# Side-chain preferences at a minibinder interface with YggN

The starting design is a 65-residue minibinder that the prediction cannot place reliably on its target, the uncharacterized protein YggN from Escherichia coli O6:H1. All structures and binding outcomes here come from a structure prediction model, and none has been measured experimentally.

Target sequence: MMRKMLLAAALSVTAMTAHADYQCSVTPRDDVIVSPQTVQVKGENGNLVITPDGNVMYNGKQYSLNAAQREQAKDYQAELRSTLPWIDEGAKSRVEKARIALDKIIVQEMGESSKMRSRLTKLDAQLKEQMNRIIETRSDGLTFHYKAIDQVRAEGQQLVNQAMGGILQDSINEMGAKAVLKSGGNPLQNVLGSLGGLQSSIQTEWKKQEKDFQQFGKDVCSRVVTLEDSRKALVGNLK

Starting binder sequence: NNNDDGETDDEKMIKEELLKFIQALIKFLLLPIDRLMKFFGLGDMTYEDAEELAKEVVEELRKMI

This is the structural model for those sequences.
């Protein structure tokens, strides 16, 4: 288990690396519950319920809105309805691209029958199940669970760590078999070649996908900031 | 006093390359998770934090081989 003091020290050092880590200025403090009849924003900022035609209830009180306020409310709930699925699909699509790329690398270097393939497929399903705890899809809508984010981070890291033991064992077994069933060359050279190929291909694929992940994150943050500004303006205009 | 301590240079090289592969795989798998957390303003994991976590996992796995 990593100590919090060690993480804090490492965080200070990595703030000076060449990586352009982006961190959003807005921290979610509310759940968002989307249904055909309403969008509800509920949490540390109160309980805001908005209909598609711009009716607003805030903390149990129905408000009478002028035309500008009604348009504000319509726009805000519509933007939540479009943004949350876009985040969910965009994130899952990128995780799926990563899974496909890793699977292809394993096939190229270890063969189609490698047990590592099924282990990564299982891990991918488990990680996507964890992601569904943040944005929960229903038949009639979805719910964004802001408190789930820290839980998903911790449990996702545990799932990766737990899977690595099995992947290491598969690597050892399959490299041992590769050395025994070699094509008549140097057994050590065959094993080192495959390991070098795996490592090199993973690093190359990371470079290809890193920019897209970073841009997606900036786009998510931009929309979340705009949504927060809209929420503040809408609520601040309520009497 | 036993052959378990007598790893050859070749065995050490394979072991180190396996650990590098595992480290790269951990980083590749953790980064999408970490990026999502940072984008919601809740993450405090950096590249260096992900690197250190991967090294700790690798050191535990090193004991198994």
């Amino acid at each position: 288990m990593m100590r919090k003091m060690l993480l804090a020290a490492a965080l200070s050092v990595t703030a000076m690396t060449a990586h352009a880590d982006y961190q959003c200025s807005v921290t979610p403090r509310d759940d968002v519950i989307v249904s055909p009849q309403t969008v509800q924003v509920k949490g540390e900022n109160g309980n805001l319920v908005i209909t598609p035609d711009g009716n607003v209830m805030y903390n149990g009180k129905q408000y009478s809105l002028n035309a500008a306020q009604r348009e504000q409310a319509k726009d805000y709930q519509a933007e939540l309805r479009s943004t949350l699925p876009w985040i969910d699909e965009g994130a899952k699509s990128r995780v799926e691209k990563a899974r496909i790329a890793l699977d292809k690398i394993i096939v190229q270097e270890m063969g189609e029958s490698s047990k590592m393939r099924s282990r990564l497929t299982k891990l991918d399903a488990q990680l996507k199940e964890q992601m569904n705890r943040i944005i929960e899809t229903r038949s009639d809508g979805l719910t964004f669970h802001y408190k789930a984010i820290d839980q998903v981070r911790a449990e996702g890291q545990q799932l990766v760590n737990q899977a690595m033991g099995g992947i290491l064992q598969d690597s050892i077994n399959e490299m041992g078999a590769k050395a025994v069933l070699k094509s008549g060359g140097n057994p050590l050279q065959n094993v080192l070649g495959s390991l070098g190929g795996l490592q090199s291909s993973i690093q190359t694929e990371w470079k290809k996908q890193e920019k897209d992940f970073q841009q997606f994150g900036k786009d998510v943050c931009s929309r979340v900031v705009t949504l927060e500004d809209s929420r503040k303006a809408l609520v601040g205009n309520l009497k | 006093n036993n052959n378990d301590d007598g790893e050859t240079d070749d065995e050490k090289m394979i072991k180190e390359e396996l650990l590098k592969f595992i480290q790269a795989l951990i980083k590749f798998l953790l980064l999408p998770i970490d990026r999502l957390m940072k984008f919601f303003g809740l993450g405090d994991m950096t590249y260096e934090d992900a690197e250190e976590l991967a090294k700790e996992v690798v050191e535990e796995l090193r004991k198994m081989i």

## The early turns of helix 1

The mutant L18I/L53K is predicted to be strongly advantageous and becomes the current lead. Binder Ile18, in helix 1, fits against target Ser171, Ile172 and Leu195, while Lys53, in helix 2, meets target Gln157. A branched hydrocarbon suits the first patch and a polar side chain the second, but neither mutation can be credited alone.

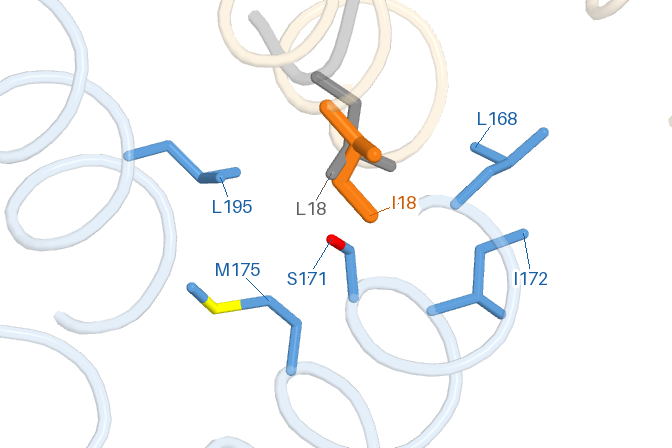
L18I beside target Ser171, Ile172 and Leu195, with the old side chain gray, the new one orange and target residues blue. In every panel, a dashed line is a polar contact in that particular model; the discussion ignores those that don't recur across predictions.

D10V/K55I is predicted to be probably damaging and is set aside. Valine touches target Leu188 as aspartate did, and binder position 55, in helix 2, has no lasting contact in either form. Exchanging charges for hydrophobic groups without finding new partners may be the cost.

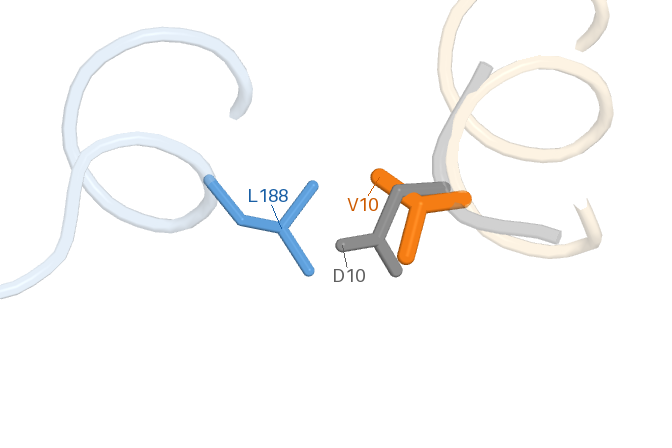
D10V beside target Leu188.

## Helix 1 and the connecting loop

Damage is also the probable outcome predicted for F39A/G41K/I65L. Alanine at the end of helix 1 reaches target Val220 but gives up aromatic packing with Phe213. In the loop, lysine lies along target Gln23 to Val26, replacing glycine's backbone hydrogen bond to Thr27, while the binder's terminal leucine settles against target Leu168 and Ile172. The whole binder shifts, obscuring the cause.

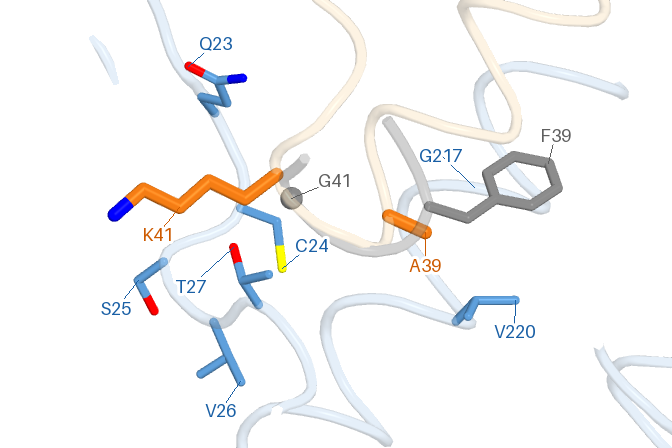
F39A and G41K with target Gln23 to Thr27, Gly217 and Val220.

F28L/F40L/L42Y is predicted to be damaging. Binder Leu28 loses the ring's contacts with target Ala98, Ile202 and Glu205, and binder Leu40 loses target Ile149. The tyrosine in the loop adds hydrogen bonds involving target Pro28 and Arg153, which apparently do not compensate for the reduced packing.

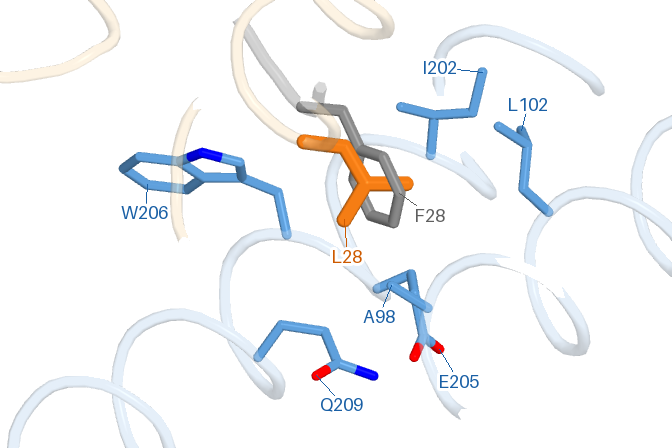
F28L among target Ala98, Leu102, Ile202 and Trp206.

I22L/L42R/I65L is predicted to be advantageous, and all three mutations enter the current lead. Binder position 22 moves from target Met164 and Ile167 to Leu168, which the terminal leucine also engages more fully. The arginine only grazes the region around target Asp150, so hydrophobic packing around Leu168 is a plausible, though unisolated, explanation.

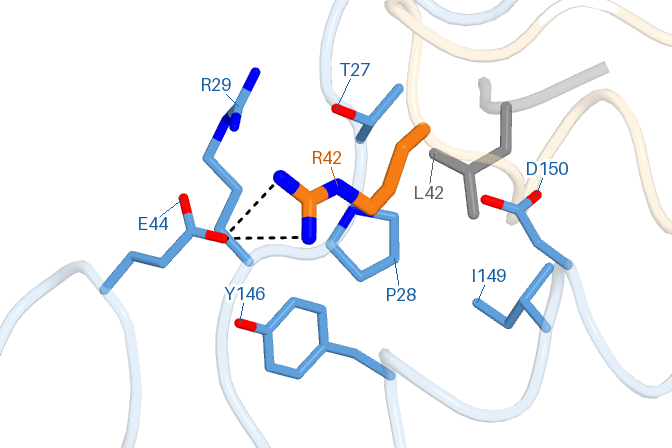
L42R near target Thr27, Pro28, Tyr146 and Asp150.

## The hydrophobic face and its edges

For L29F/L61Y/M64I, the predicted effect is damaging. Binder Phe29 adds target Leu102 and Leu127, the tyrosine in helix 2 hydrogen-bonds to the target backbone at Asn161 and Gly165, and binder position 64 stays out of steady contact. Helix 1 meanwhile loses some packing against target Leu195 and Ile202, which may outweigh these gains.

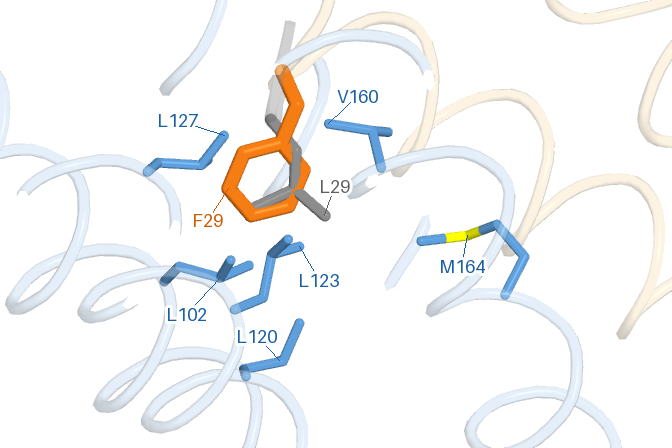
L29F among target Leu102, Leu120, Leu123, Leu127 and Val160.

M13I/L36I/Y47D, predicted to be advantageous, becomes the current lead. Binder position 13 keeps target Leu192, and position 36 trades target Ala91 and Phe216 for Met131 while retaining Phe213. In helix 2, tyrosine's contact with target Arg153 gives way to an aspartate near the like-charged target Glu210. These contacts do not readily explain the improvement.

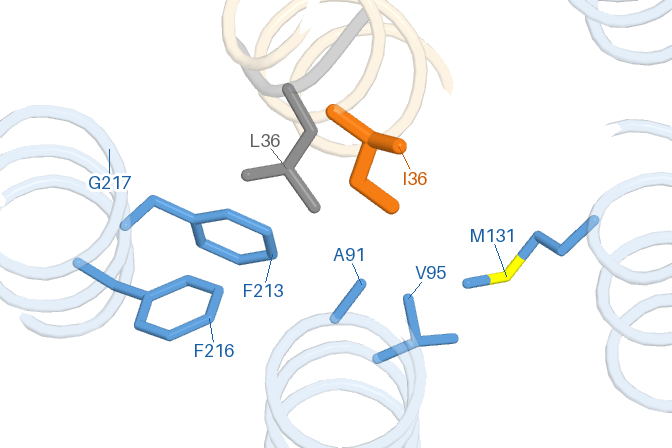
L36I with target Ala91, Met131, Phe213 and Phe216.

R35S/F40Y/R42G is predicted to be damaging. Binder Tyr40 gains a hydrogen bond to target Asp88, but the serine gives up target Trp206 and a salt bridge to Glu210. In the current lead, binder Arg42 rests on target Ile149, pairs with Asp150 and forms hydrogen bonds with Pro28 and Arg153. Glycine keeps none of this and may also loosen the loop.

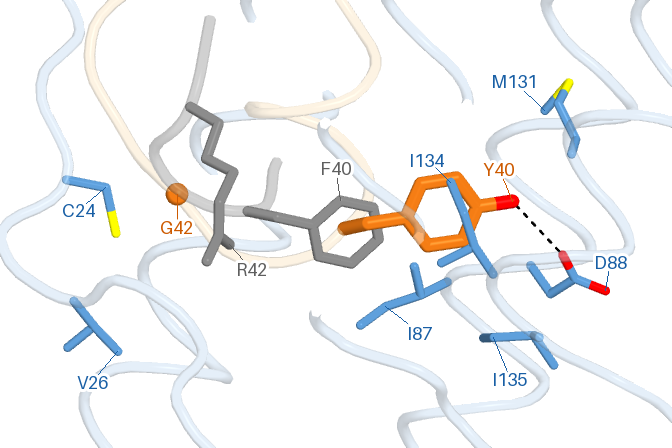
F40Y and R42G with target Cys24, Val26, Asp88 and Ile134.

The related F39L/F40Y/R42G is likewise predicted to be damaging. Binder Leu39 and Tyr40 retain most of the phenylalanines' hydrophobic partners, whereas glycine merely brushes target Ile149. Losing the loop side chain is a plausible common cause, although both mutants also share F40Y.

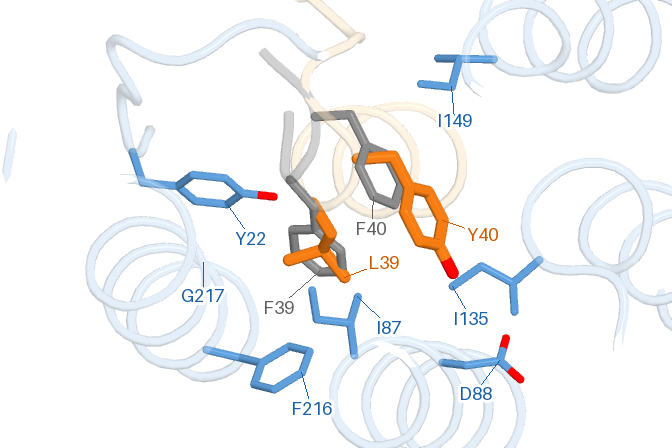
F40Y and F39L near target Ile87, Ile135, Ile149 and Phe216.

The single mutation P32L is predicted to be advantageous and joins the current lead. Proline contacts target Trp206 and Phe213, whereas leucine contacts Ala98 and Phe213, and the neighbouring binder Ile33 gains target Leu127 and Arg153. Leucine supplies the backbone amide hydrogen that proline lacks, so a more regular helix 1 may contribute alongside the larger hydrophobic side chain.

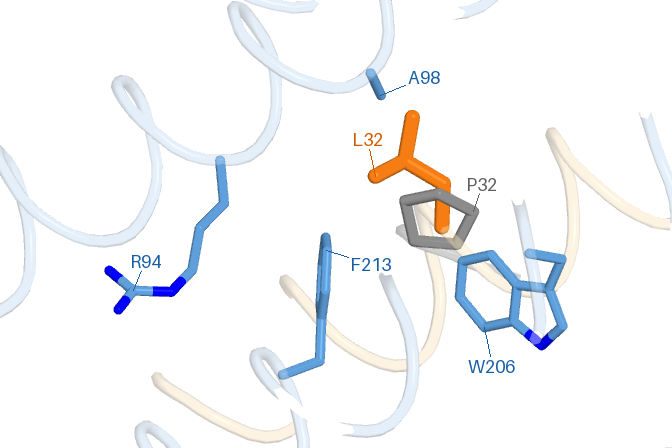
P32L with target Arg94, Ala98, Trp206 and Phe213.

I13E/R35V/F40L has a damaging predicted effect. Glutamate puts a charge against the nonpolar target Leu192, and valine cannot pair with target Glu210. Binder Leu40 keeps target Ile134 and Ile149 but loses Ile87, Ala91, Ile135 and Phe144. Together with the earlier mutant containing F40L, this suggests that leucine underfills the pocket.

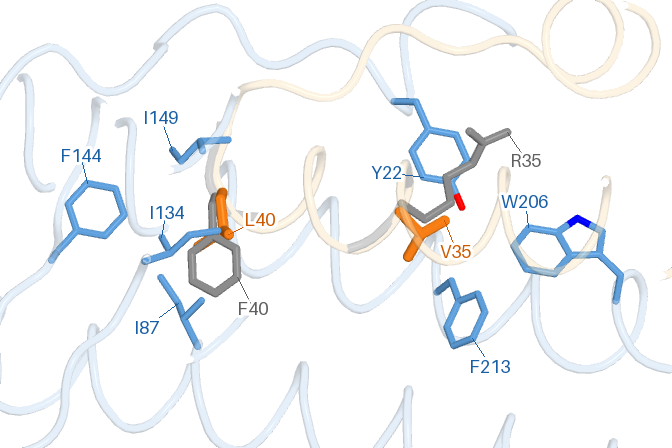
F40L and R35V with target Ile87, Phe144, Ile149 and Trp206.

M37A/F40Y/E60K is predicted to be tolerated, with no net change, so the current lead stands. Binder Tyr40 preserves the pocket contacts and hydrogen-bonds to target Asp88. Alanine sheds methionine's contacts with target Ile134, Ile149 and Val152, and binder position 60 remains uninvolved. The pocket thus appears to accept either ring, although opposing effects could be cancelling.

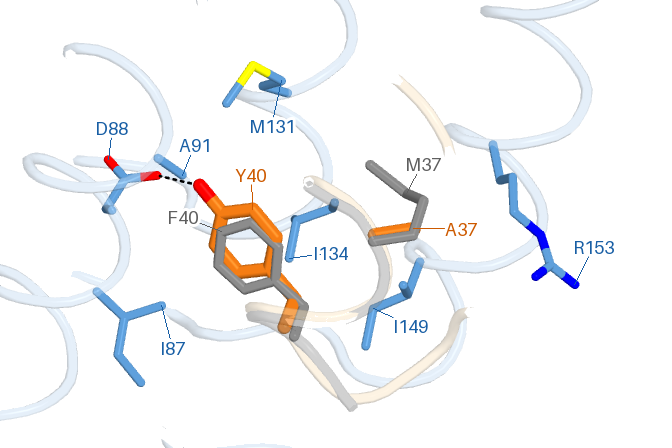
F40Y and M37A near target Asp88, Ile134, Ile149 and Arg153.

## Along target Leu188 to Trp206

D10Q/L31I is predicted to be neutral and is not retained. Glutamine keeps aspartate's contact with target Leu188, and isoleucine replaces leucine against target Trp206. The salt bridge from binder Arg35 to target Glu210 disappears, as in the preceding mutant, suggesting that it is dispensable.

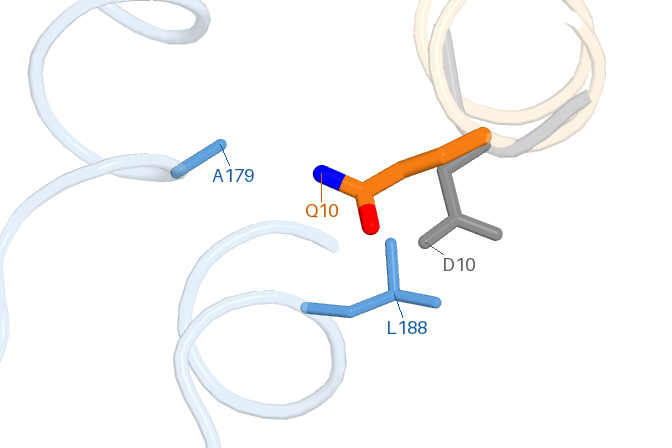
D10Q beside target Ala179 and Leu188.

A24W is predicted to be tolerated without benefit. Tryptophan keeps alanine's contact with target Gln199 and extends to Gln203. This polar edge seems to offer room for a large ring but little hydrophobic surface to reward it, and the current lead keeps alanine.

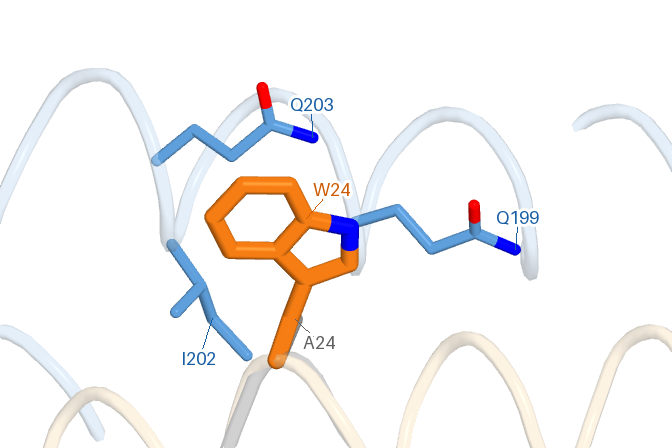
A24W with target Gln199, Ile202 and Gln203.

F21M also leaves the prediction essentially unchanged and is not adopted. Methionine holds target Met116 and Leu198 but lacks the ring's contacts with Leu195 and Ile202. A flexible hydrophobic chain appears sufficient here.

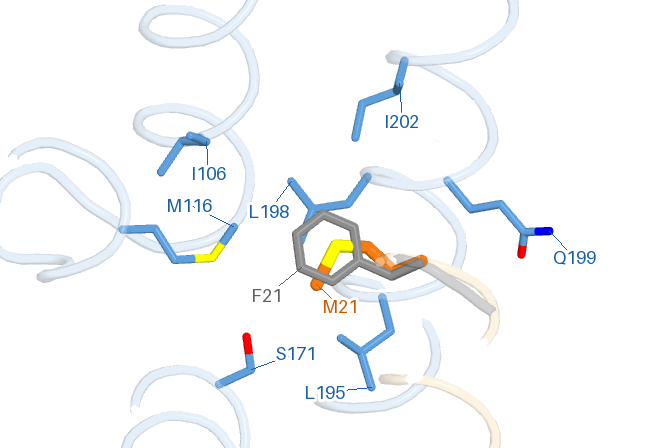
F21M among target Met116, Leu195, Leu198 and Ile202.

The combination F21M/L29F/I36V is predicted to be tolerated, without displacing the current lead. Methionine now reaches target Ile202 as well, phenylalanine adds target Leu102, Leu120 and Leu127, and the shorter valine only skims target Val95, Met131 and Phe213. Gains and losses may balance, and L29F is evidently not always a liability.

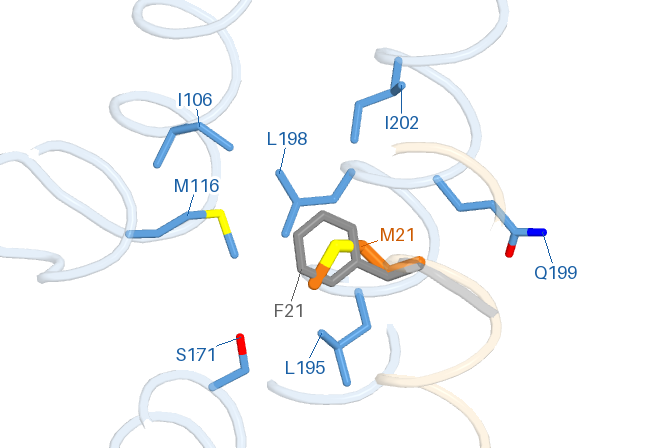
F21M in the triple mutant, with target Met116, Leu198 and Ile202.

## The middle of helix 1 and the C-terminus

F28L/R42V/L65H is neutral in the prediction and is not carried forward. Binder Leu28 keeps target Leu102, Ile202 and Trp206 while losing Ala98 and Glu205. Histidine stays on target Leu168 and adds a hydrogen bond to Gln169. Valine retains target Ile149 without the Asp150 salt bridge, suggesting that the loop can manage without this charge.

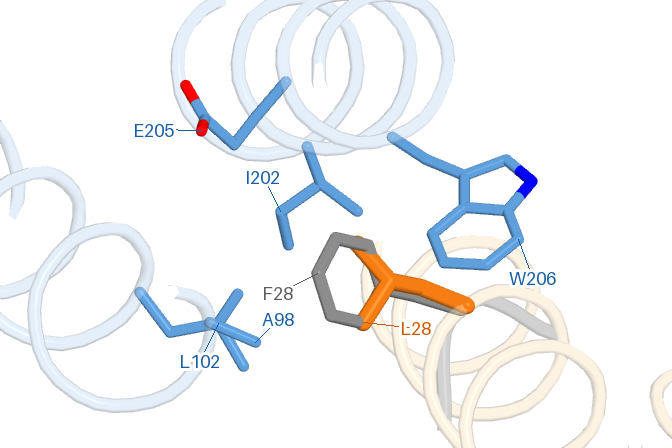
F28L with target Ala98, Leu102, Ile202, Glu205 and Trp206.

I26W/L65M is predicted to be damaging. Tryptophan spreads from target Met164 to Val160 and hydrogen-bonds to Asn161, while methionine adds target Ile172 to the contact with Leu168. Elsewhere, binder Asp10, Ile18 and Leu30 lose target Leu188, Met175 and Gln157, respectively, so the added bulk may disturb the seating of helix 1.

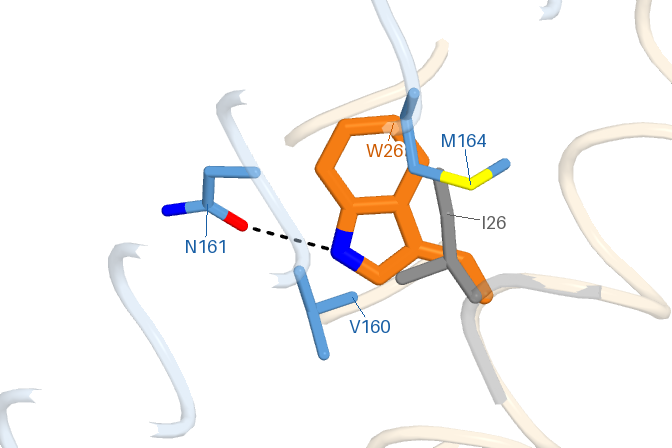
I26W against target Val160, Asn161 and Met164.

## The assembled interface

The best design in the series carries M13I/L18I/I22L/P32L/L36I/L42R/Y47D/L53K/I65L. Together these mutations are predicted to be strongly advantageous over the start, and the interface is modelled with confidence.

Final binder sequence: NNNDDGETDDEKIIKEEILKFLQALIKFLLLLIDRIMKFFGRGDMTDEDAEEKAKEVVEELRKML

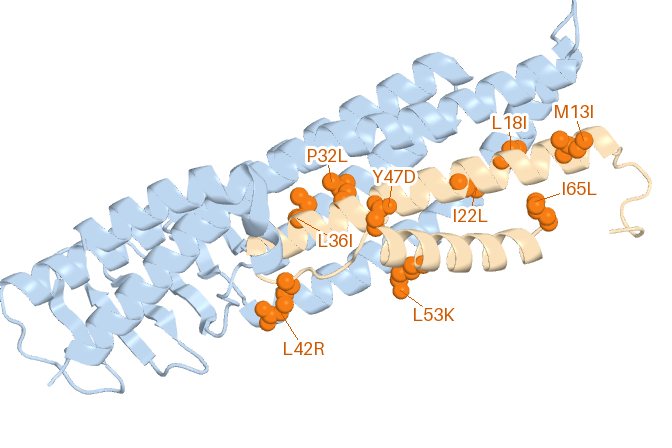
The whole complex, with the target pale blue, the binder pale orange and side chains that differ from the start as orange spheres.

The predictions favor a long helix with a continuous hydrophobic face. Aliphatic side chains suit binder positions 18 and 22, which meet target Ile172, Leu195 and Leu168, and positions 32 and 36, which flank target Phe213. The preference for leucine over proline at binder position 32 is the only gain traced to a single mutation. Binder Phe21, Leu25, Phe28, Leu29 and Phe39 complete this face, with some latitude among hydrophobic residues at 21, 28 and 29, while binder Leu61 and Leu65 cover target Leu168.

At the loop end, the predictions favor an aromatic ring at binder position 40, in the pocket lined by target Ile87, Ile134 and Phe144, and a side chain such as arginine or valine at position 42 that rests on target Ile149. Binder choices to avoid, all inferred from combined mutations, are leucine at 40, glycine at 42, tryptophan at 26 and, less certainly, alanine at 39 or tyrosine at 61. Added hydrogen bonds do not appear to repay the loss of hydrophobic packing along helix 1.